The starting design is an antibody Fv that sits across helices and strands of a DUF3887 domain-containing protein from Sphingomonas. Nothing here is measured: structures and outcomes alike are computed predictions.

Target: MRKVMLVVVAVLAAGSAQAAEQGQYGAALRLIVTQAAEGRCPAEVMAEPLLSACRDQMPAMKPALAAQGTVERVSFVRAEQEGDARVETYAVNYAGGRAMIWSIGNRKDGKFTTAYTLGD

Starting design: VH: QVQLVQSGAEVKKPGASVKVSCKASGYTFTGAWMNWVRQAPRQGLEWMGMISFSSGTPRYAQKFKDRVTMTRDTSTSTVYMELSSLRSEDTAVYYCAREIQLFPMRALEYWGQGTLVTVSS VL: DIVMTQTPLSLSVTPGQPASISCRSSESLVNSFGFTYLYWYLHKPGQPPQLLIYLASIRASGVPDRFSGSGSGTDFTLKISRVEAEDVGVYYCMQSLRRTFTFGGGTKVEIK

Computed backbone of the complex, before any changes:
């Protein structure tokens, strides 16, 4: 009952607030980790130095990401300022139940210069 | 390009403190930490700890945790390492090194020029 | 704390000959996603340390292909296929698995 009213009343405003709470970089991060699992570095969202790092690290990245299986969900965790750059942190959940924590940021002209995993 | 410039050499007496600065310029990776590594004469590299630029949160190596304090000033892009209760074995070159976290890599890629601290009576 | 053990302590190598340096960690450096957080550095006198190899086997930008890293788990090797004069210095392995860094004791490489 309360959840139905919250969804109806707050959909437009909560939709905008939920999109802001979910951050701005989630779709780009999903593309990056999905394509890296397939051995590709998406140049449409990667700028230097990220693009070169992706290519150089692909021998390690592809098998590690492919082993995780299908990405089920990309959930916004937080945004923060590191120097002059906005960076967003996401939980990437895989079908096997594991979550990998990723950060992505320093967006310029639709491209990102940084993305990395925080590890375990 | 990332460049790390450290403060100049210091001469200290036993029991004193030293505060070394490290100024960063160039782009900054979010989640990146500034690290401090030292090398005493005829010895290897020794990690002392690190500090987050964004949060100011430090993590110290167990050996130094009671004597080291790391701080940062985001307005000047500068990190400080203060080592107290100096002993002669603290004579070393002290390096700041910026952690690079790019794709899965976590490495100390960018290094300052080093600061010689001499502790002598 | 992860302990890093390097052997040998020093090498004296004829120019043009190969060199091999071993590093052993007290526990696996492979994280739960399959990344191996093992690195190699060269420290030349009067210069800051230089990253040579990251993630056990990937050469850093600008590092000549005569340098190669191998190994996984706890046993790692740096090889120099033909030692040159500019390769003189102290080589360190380093781990970064648990948001702390530990260096090996170093291996000094000299030219005969």
């Amino acid at each position: 009952m309360r959840k139905v009213m919250l969804v109806v009343v707050a959909v437009l405003a909560a939709g905008s607030a939920q999109a802001a709470e979910q951050g701005q970089y989630g779709a780009a991060l999903r593309l990056i980790v999905t394509q890296a699992a397939e051995g590709r570095c998406p140049a449409e969202v990667m700028a230097e130095p990220l693009l070169s790092a992706c290519r150089d690290q692909m021998p390690a990245m592809k098998p590690a990401l492919a082993a995780q299986g299908t990405v089920e969900r990309v959930s916004f965790v937080r945004a923060e300022q590191e120097g002059d750059a906005r960076v967003e942190t996401y939980a990437v959940n895989y079908a096997g139940g594991r979550a990998m924590i990723w950060s992505i940021g320093n967006r310029k002209d639709g491209k990102f210069t940084t993305a990395y995993t925080l590890g375990d | 390009q990332v460049q790390l410039v450290q403060s100049g050499a210091e001469v200290k007496k036993p029991g004193a403190s030293v505060k070394v600065s490290c100024k960063a310029s160039g782009y900054t990776f979010t989640g990146a930490w500034m690290n401090w590594v030292r090398q005493a004469p005829r010895q290897g590299l020794e990690w002392m700890g690190m500090i987050s630029f964004s949060s100011g949160t430090p993590r110290y190596a167990q050996k130094f945790k009671d004597r080291v304090t790391m701080t940062r000033d985001t307005s000047t892009s500068t990190v400080y390492m203060e080592l107290s209760s100096l002993r002669s074995e603290d004579t070393a070159v002290y390096y700041c090194a910026r952690e690079i976290q790019l794709f899965p890599m976590r490495a100390l890629e960018y290094w300052g020029q080093g600061t010689l601290v001499t502790v002598s009576s | 704390d992860i302990v890093m053990t390097q052997t040998p302590l020093s090498l004296s190598v004829t120019p043009g000959q190969p060199a091999s340096i071993s590093c052993r960690s007290s526990e696996s450096l492979v994280n739960s996603f399959g990344f191996t957080y093992l690195y190699w550095y060269l420290h030349k006198p009067g210069q800051p340390p230089q990253l040579l190899i990251y993630l056990a086997s990937i050469r850093a930008s600008g590092v000549p292909d005569r340098f190669s890293g191998s190994g996984s788990g706890t046993d790692f090797t740096l090889k120099i296929s033909r030692v040159e004069a500019e390769d003189v210095g102290v080589y360190y392995c380093m781990q970064s698995l648990r948001r702390t860094f530990t260096f090996g004791g170093g291996t000094k490489v000299e030219i005969k």

Numbering runs sequentially along each chain. Binder residues are marked heavy or light; all others are the target's.

In CDR-H3, heavy Phe103 fills a hydrophobic pocket that includes Ile32, Met46, Leu50, Met61 and Trp102, and pairs its backbone with Ala115 and Thr117. Heavy Leu102 rests against Pro49, Leu50 and Ala53. CDR-L1 covers a neighbouring patch around Ala64, Arg98 and Asp120. Each mutant is compared with the parent, the best design so far.

## Lysine and proline in CDR-H3

Is heavy F29Y+L102K+F103P with light F35Y better than the parent, worse, or the same? Far worse, by prediction. No reliable pose emerges, so we can only infer why. Lysine brings charge to a nonpolar patch, and proline lacks both the pocket-filling ring and a backbone NH.

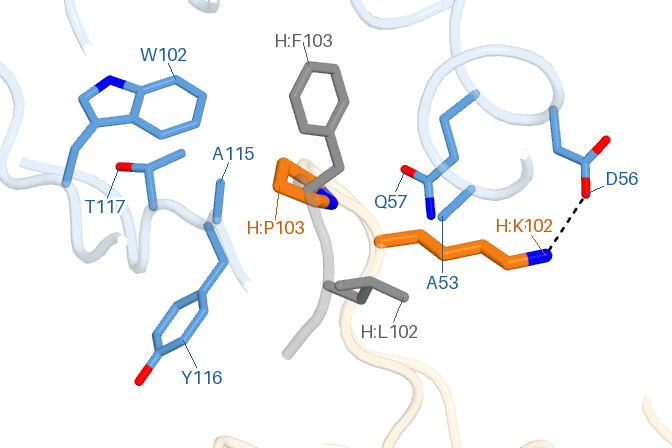
Heavy L102K+F103P near Gln57 and Trp102, with old side chains gray, new ones orange and target residues blue. Dashes in these pictures mark polar contacts in a single prediction; the discussion ignores those that don't recur across predictions.

## Histidine in CDR-L1

With light N31H, is the complex more or less stable? Much less stable in the model. The asparagine only grazes Gly119 and Asp120, whereas histidine hydrogen-bonds to the Gly119 backbone. But heavy Phe103 loses its backbone pairing, which probably outweighs the gain.

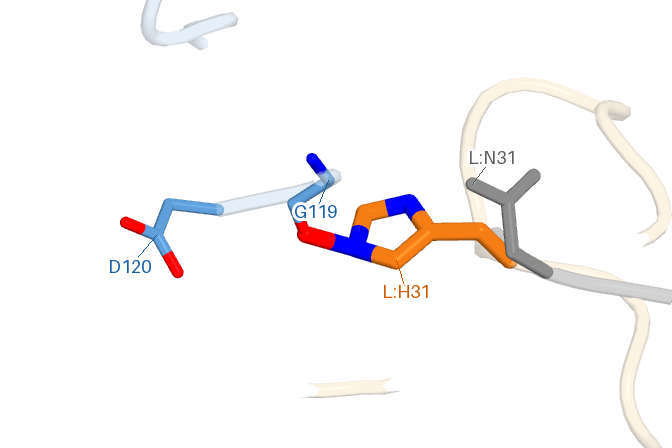
Light N31H beside Gly119 and Asp120.

## Glutamate in CDR-H3

Should we prioritize heavy T28S+Q101E+L102F with light A60Y? No; predicted binding falls. The glutamate gives up glutamine's packing on Tyr116, and the phenylalanine loses leucine's contacts with Pro49 and Thr114. Heavy Phe103 also loses its bond to Thr117, suggesting a less well seated loop.

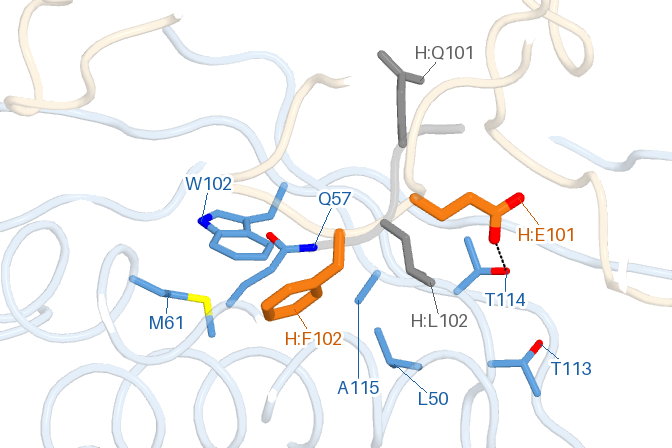
Heavy Q101E+L102F near Leu50, Gln57 and Thr114.

## Valine and arginines

Does heavy F103V with light F33R+F35M+Y37R improve, impair or maintain binding? We expect it to impair binding severely. Light Arg33 adds hydrogen bonds, but the pose shifts and heavy Val103 reaches only Gln57 and Met61. Valine may be too short for the pocket, though its effect is not isolated.

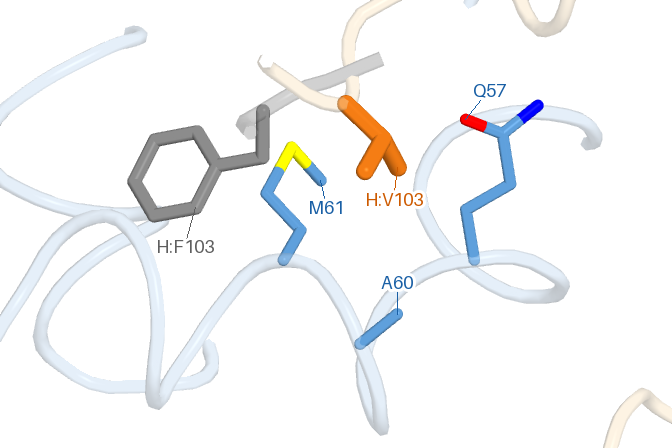
Heavy F103V near Gln57 and Met61, with the old binder laid onto the new pose.

## Conservative replacements in both chains

Given heavy F53L+R98K and light F35Y+L55I, does the binder hold on more firmly? No, far less firmly, as computed. Neither heavy position makes steady target contact. Light Tyr35 loses Met61, and light Ile55 meets Ala60 instead of Gln57. The binder shifts, taking heavy Phe103 away from Ile32 and Met46.

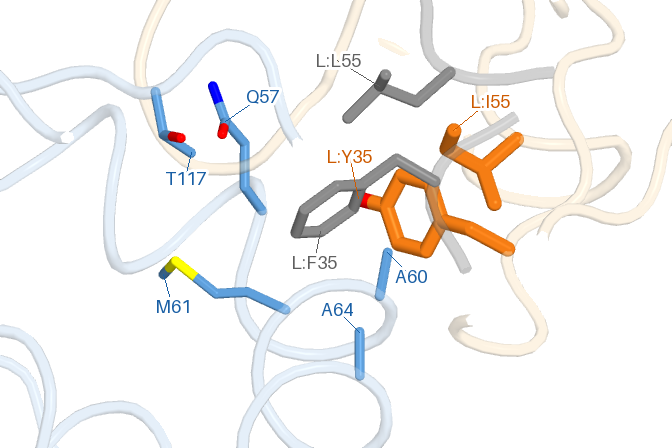
Light F35Y+L55I near Gln57, Ala60 and Ala64.

## Larger rings in CDR-H3

Is heavy Q101W+L102F with light S32Y+F35L better, worse or the same? It is predicted to be far worse. In a shifted pose, heavy Phe102 takes over much of the pocket, apparently displacing heavy Phe103 toward Ala64. Light Tyr32 still touches Arg98 and Asp120, but without serine's hydrogen bonds.

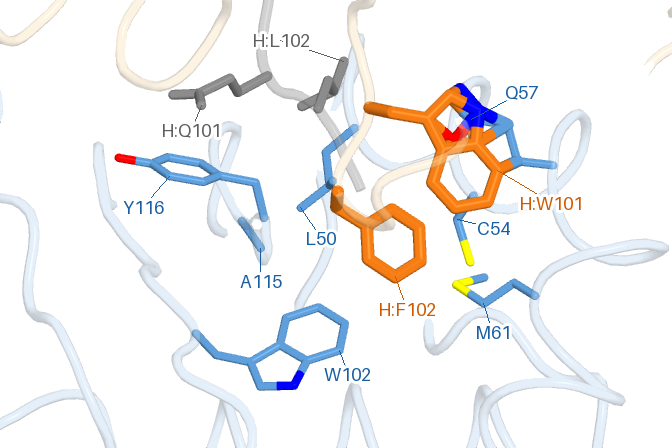
Heavy Q101W+L102F near Leu50, Met61 and Trp102.

## Asparagine in CDR-H1

If heavy G31N goes in, is the complex more or less stable? More stable by prediction, and this mutant becomes the parent. Glycine skims Glu82 and Tyr116, asparagine skims only Tyr116, and heavy Ser54 loses its hydrogen bond to Glu80. These contacts do not explain the gain.

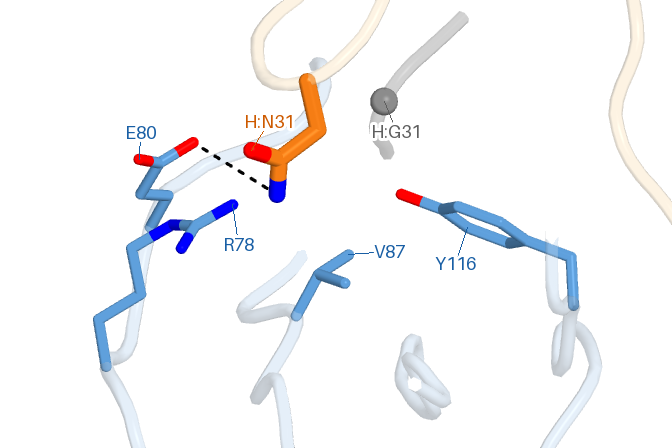
Heavy G31N near Glu80, Val87 and Tyr116.

## Leucine in CDR-L3

Does light R99L deserve priority? No; modelled binding falls sharply. Neither side chain steadily touches the target, yet heavy Leu102 loses its backbone bond to Gln57 and heavy Phe103 leaves Ile32 and Met46. The arginine may help position the binding loops indirectly.

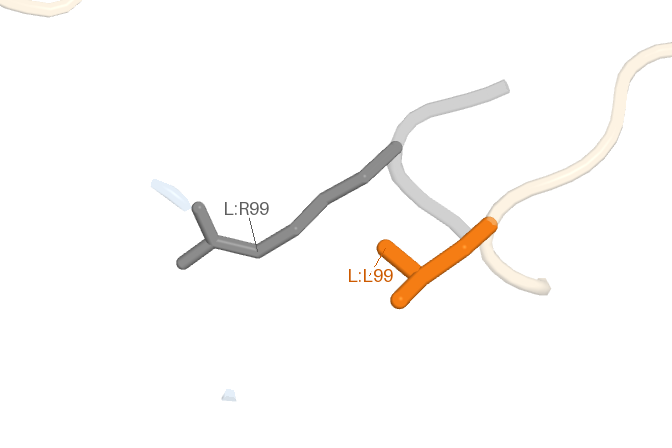
Light R99L, with no target residue close enough to draw.

## Around the rim

Does heavy Y27Q+S54Y with light S32R+Y54F improve, impair or maintain binding? It impairs predicted binding greatly. Light Arg32 trades serine's bond to Asp120 for one to the Ala99 backbone, and lies near Arg98, where like charges may repel. Heavy Phe103 also loses Met46, Leu50 and Ala53.

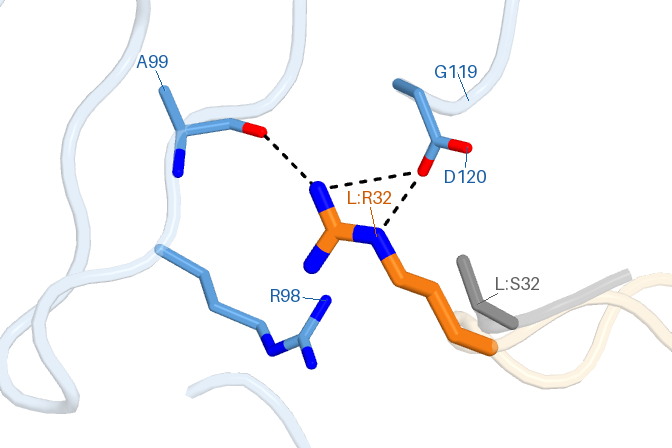
Light S32R beside Arg98, Ala99 and Asp120.

## An added hydroxyl

Would heavy F103Y hold the target more firmly? No, much less firmly in the model, which finds no dependable pose. The only addition is a hydroxyl, so a reasonable inference is that the nonpolar pocket accommodates its polarity or extra length poorly.

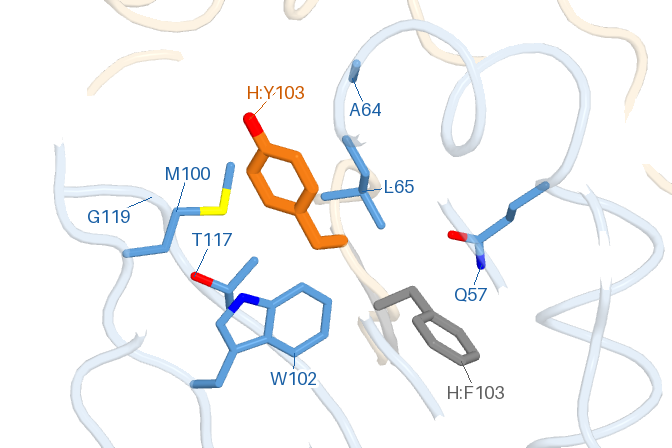
Heavy F103Y near Met100, Trp102 and Thr117.

## Threonine for proline, and other replacements

Is heavy Y27S+T30N+P104T with light F35V better, worse or the same? Far worse, as computed. Heavy Thr104 hydrogen-bonds to Gln57 but lacks proline's packing on Met61. Light Val35 only brushes Ala64, where phenylalanine also covers Ala60 and Met61. Lost nonpolar contact with this helix is a plausible cause.

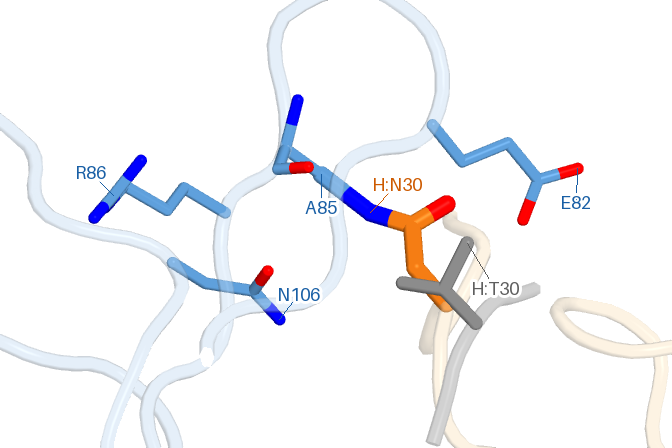
Heavy T30N near Glu82 and Ala85, with the old binder laid onto the new pose.

## Polar side chains in the heavy loops

With heavy N31R+A32H+L102H+F103Y, is the complex more or less stable? We expect it to be far less stable. Heavy Arg31 gains salt bridges to Glu80 and Glu82, but heavy His102 keeps only Pro49, and heavy Tyr103 misses Ile32, Met46 and Leu50. Charge pairing at the edge seems unable to repay losses at the centre.

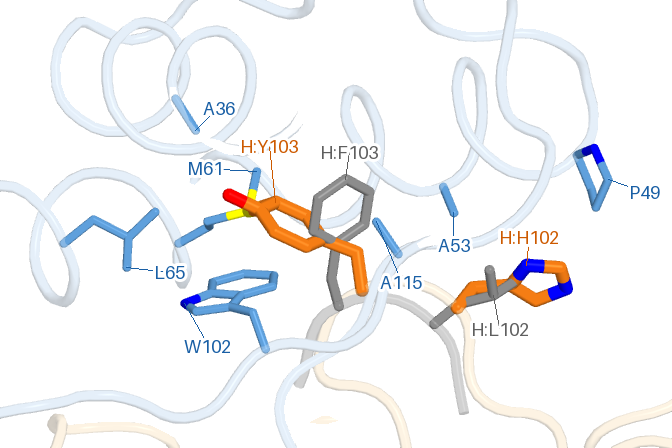
Heavy L102H+F103Y near Pro49, Met61 and Trp102.

## A removed hydroxyl

Should we put light Y37F first? No; predicted binding drops steeply. Both rings make only glancing contact around Leu118, yet the pose shifts, pulling heavy Gln101 off Tyr116 and heavy Leu102 off Pro49. Perhaps the hydroxyl supports the antibody's own loop arrangement.

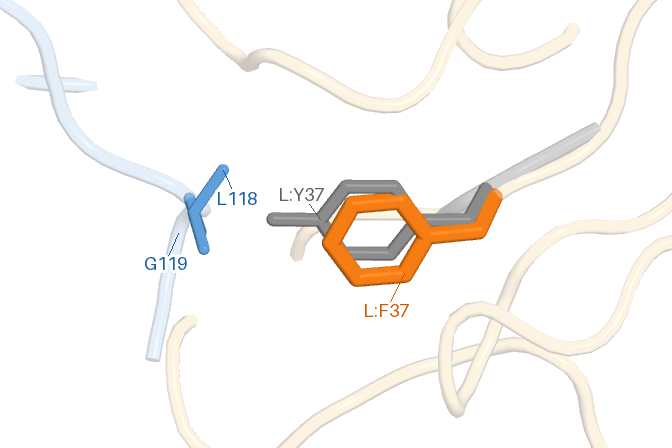
Light Y37F near Leu118 and Gly119, with the old binder laid onto the new pose.

## Isoleucine and methionine in CDR-H3

Does heavy T28R+L102I+F103M with light F33Y improve, impair or maintain binding? It improves predicted binding, and all these replacements are kept. Heavy Met103 gives up Ile32 and Met46 but adds Gln57, retaining the remaining pocket contacts and the backbone pairing. Its flexible, nonpolar chain plausibly suits the site. Heavy Ile102 keeps Pro49, Leu50 and Ala53, while heavy Arg28, like the threonine, hardly touches the target. Light Tyr33 packs less widely but hydrogen-bonds to the Ala99 backbone. No single replacement can take the credit.

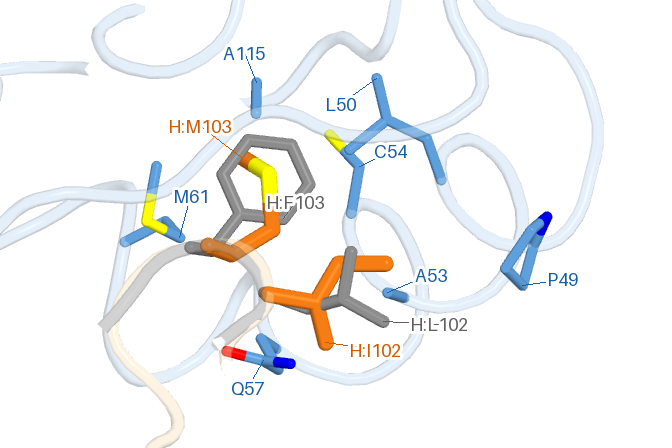
Heavy L102I+F103M near Leu50, Cys54, Gln57 and Met61.

## What the target wants

The best design carries heavy T28R+G31N+L102I+F103M and light F33Y, and is predicted to be far better than the start.

Final design: VH: QVQLVQSGAEVKKPGASVKVSCKASGYRFTNAWMNWVRQAPRQGLEWMGMISFSSGTPRYAQKFKDRVTMTRDTSTSTVYMELSSLRSEDTAVYYCAREIQIMPMRALEYWGQGTLVTVSS VL: DIVMTQTPLSLSVTPGQPASISCRSSESLVNSYGFTYLYWYLHKPGQPPQLLIYLASIRASGVPDRFSGSGSGTDFTLKISRVEAEDVGVYYCMQSLRRTFTFGGGTKVEIK

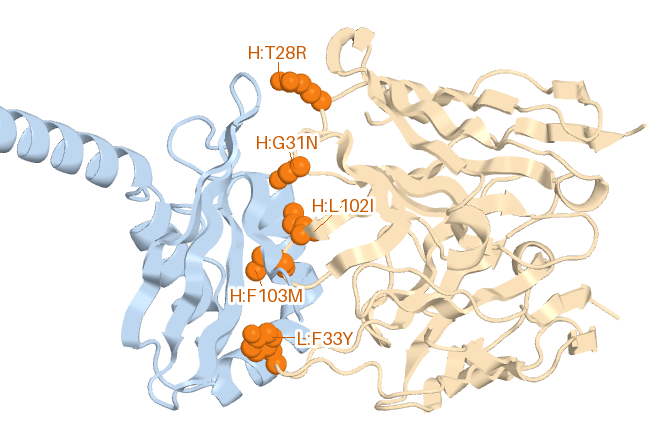
The final complex, with the target pale blue, the binder pale orange and replaced side chains as orange spheres.

The predictions favor a nonpolar CDR-H3 tip: leucine or isoleucine at heavy 102, and phenylalanine or methionine at heavy 103, with its backbone paired to Ala115 and Thr117. The favored designs keep heavy Gln101 on Tyr116, heavy Pro104 on Met61, and the loop's backbone bonds to Gln57. Asparagine helps at heavy 31, for reasons unclear.

They also keep a small hydrogen-bonding serine at light 32, an aromatic ring at light 33, and phenylalanine at light 35 against the helix. Light Asn31, light Tyr37 and light Arg99 are worth preserving despite little direct contact.

Avoid tyrosine at heavy 103. On the weaker evidence of combined replacements, also avoid short side chains there, aromatic or charged ones at heavy 102, and positive charge beside Arg98. In these models, new polar contacts at the rim do not make up for unseating CDR-H3.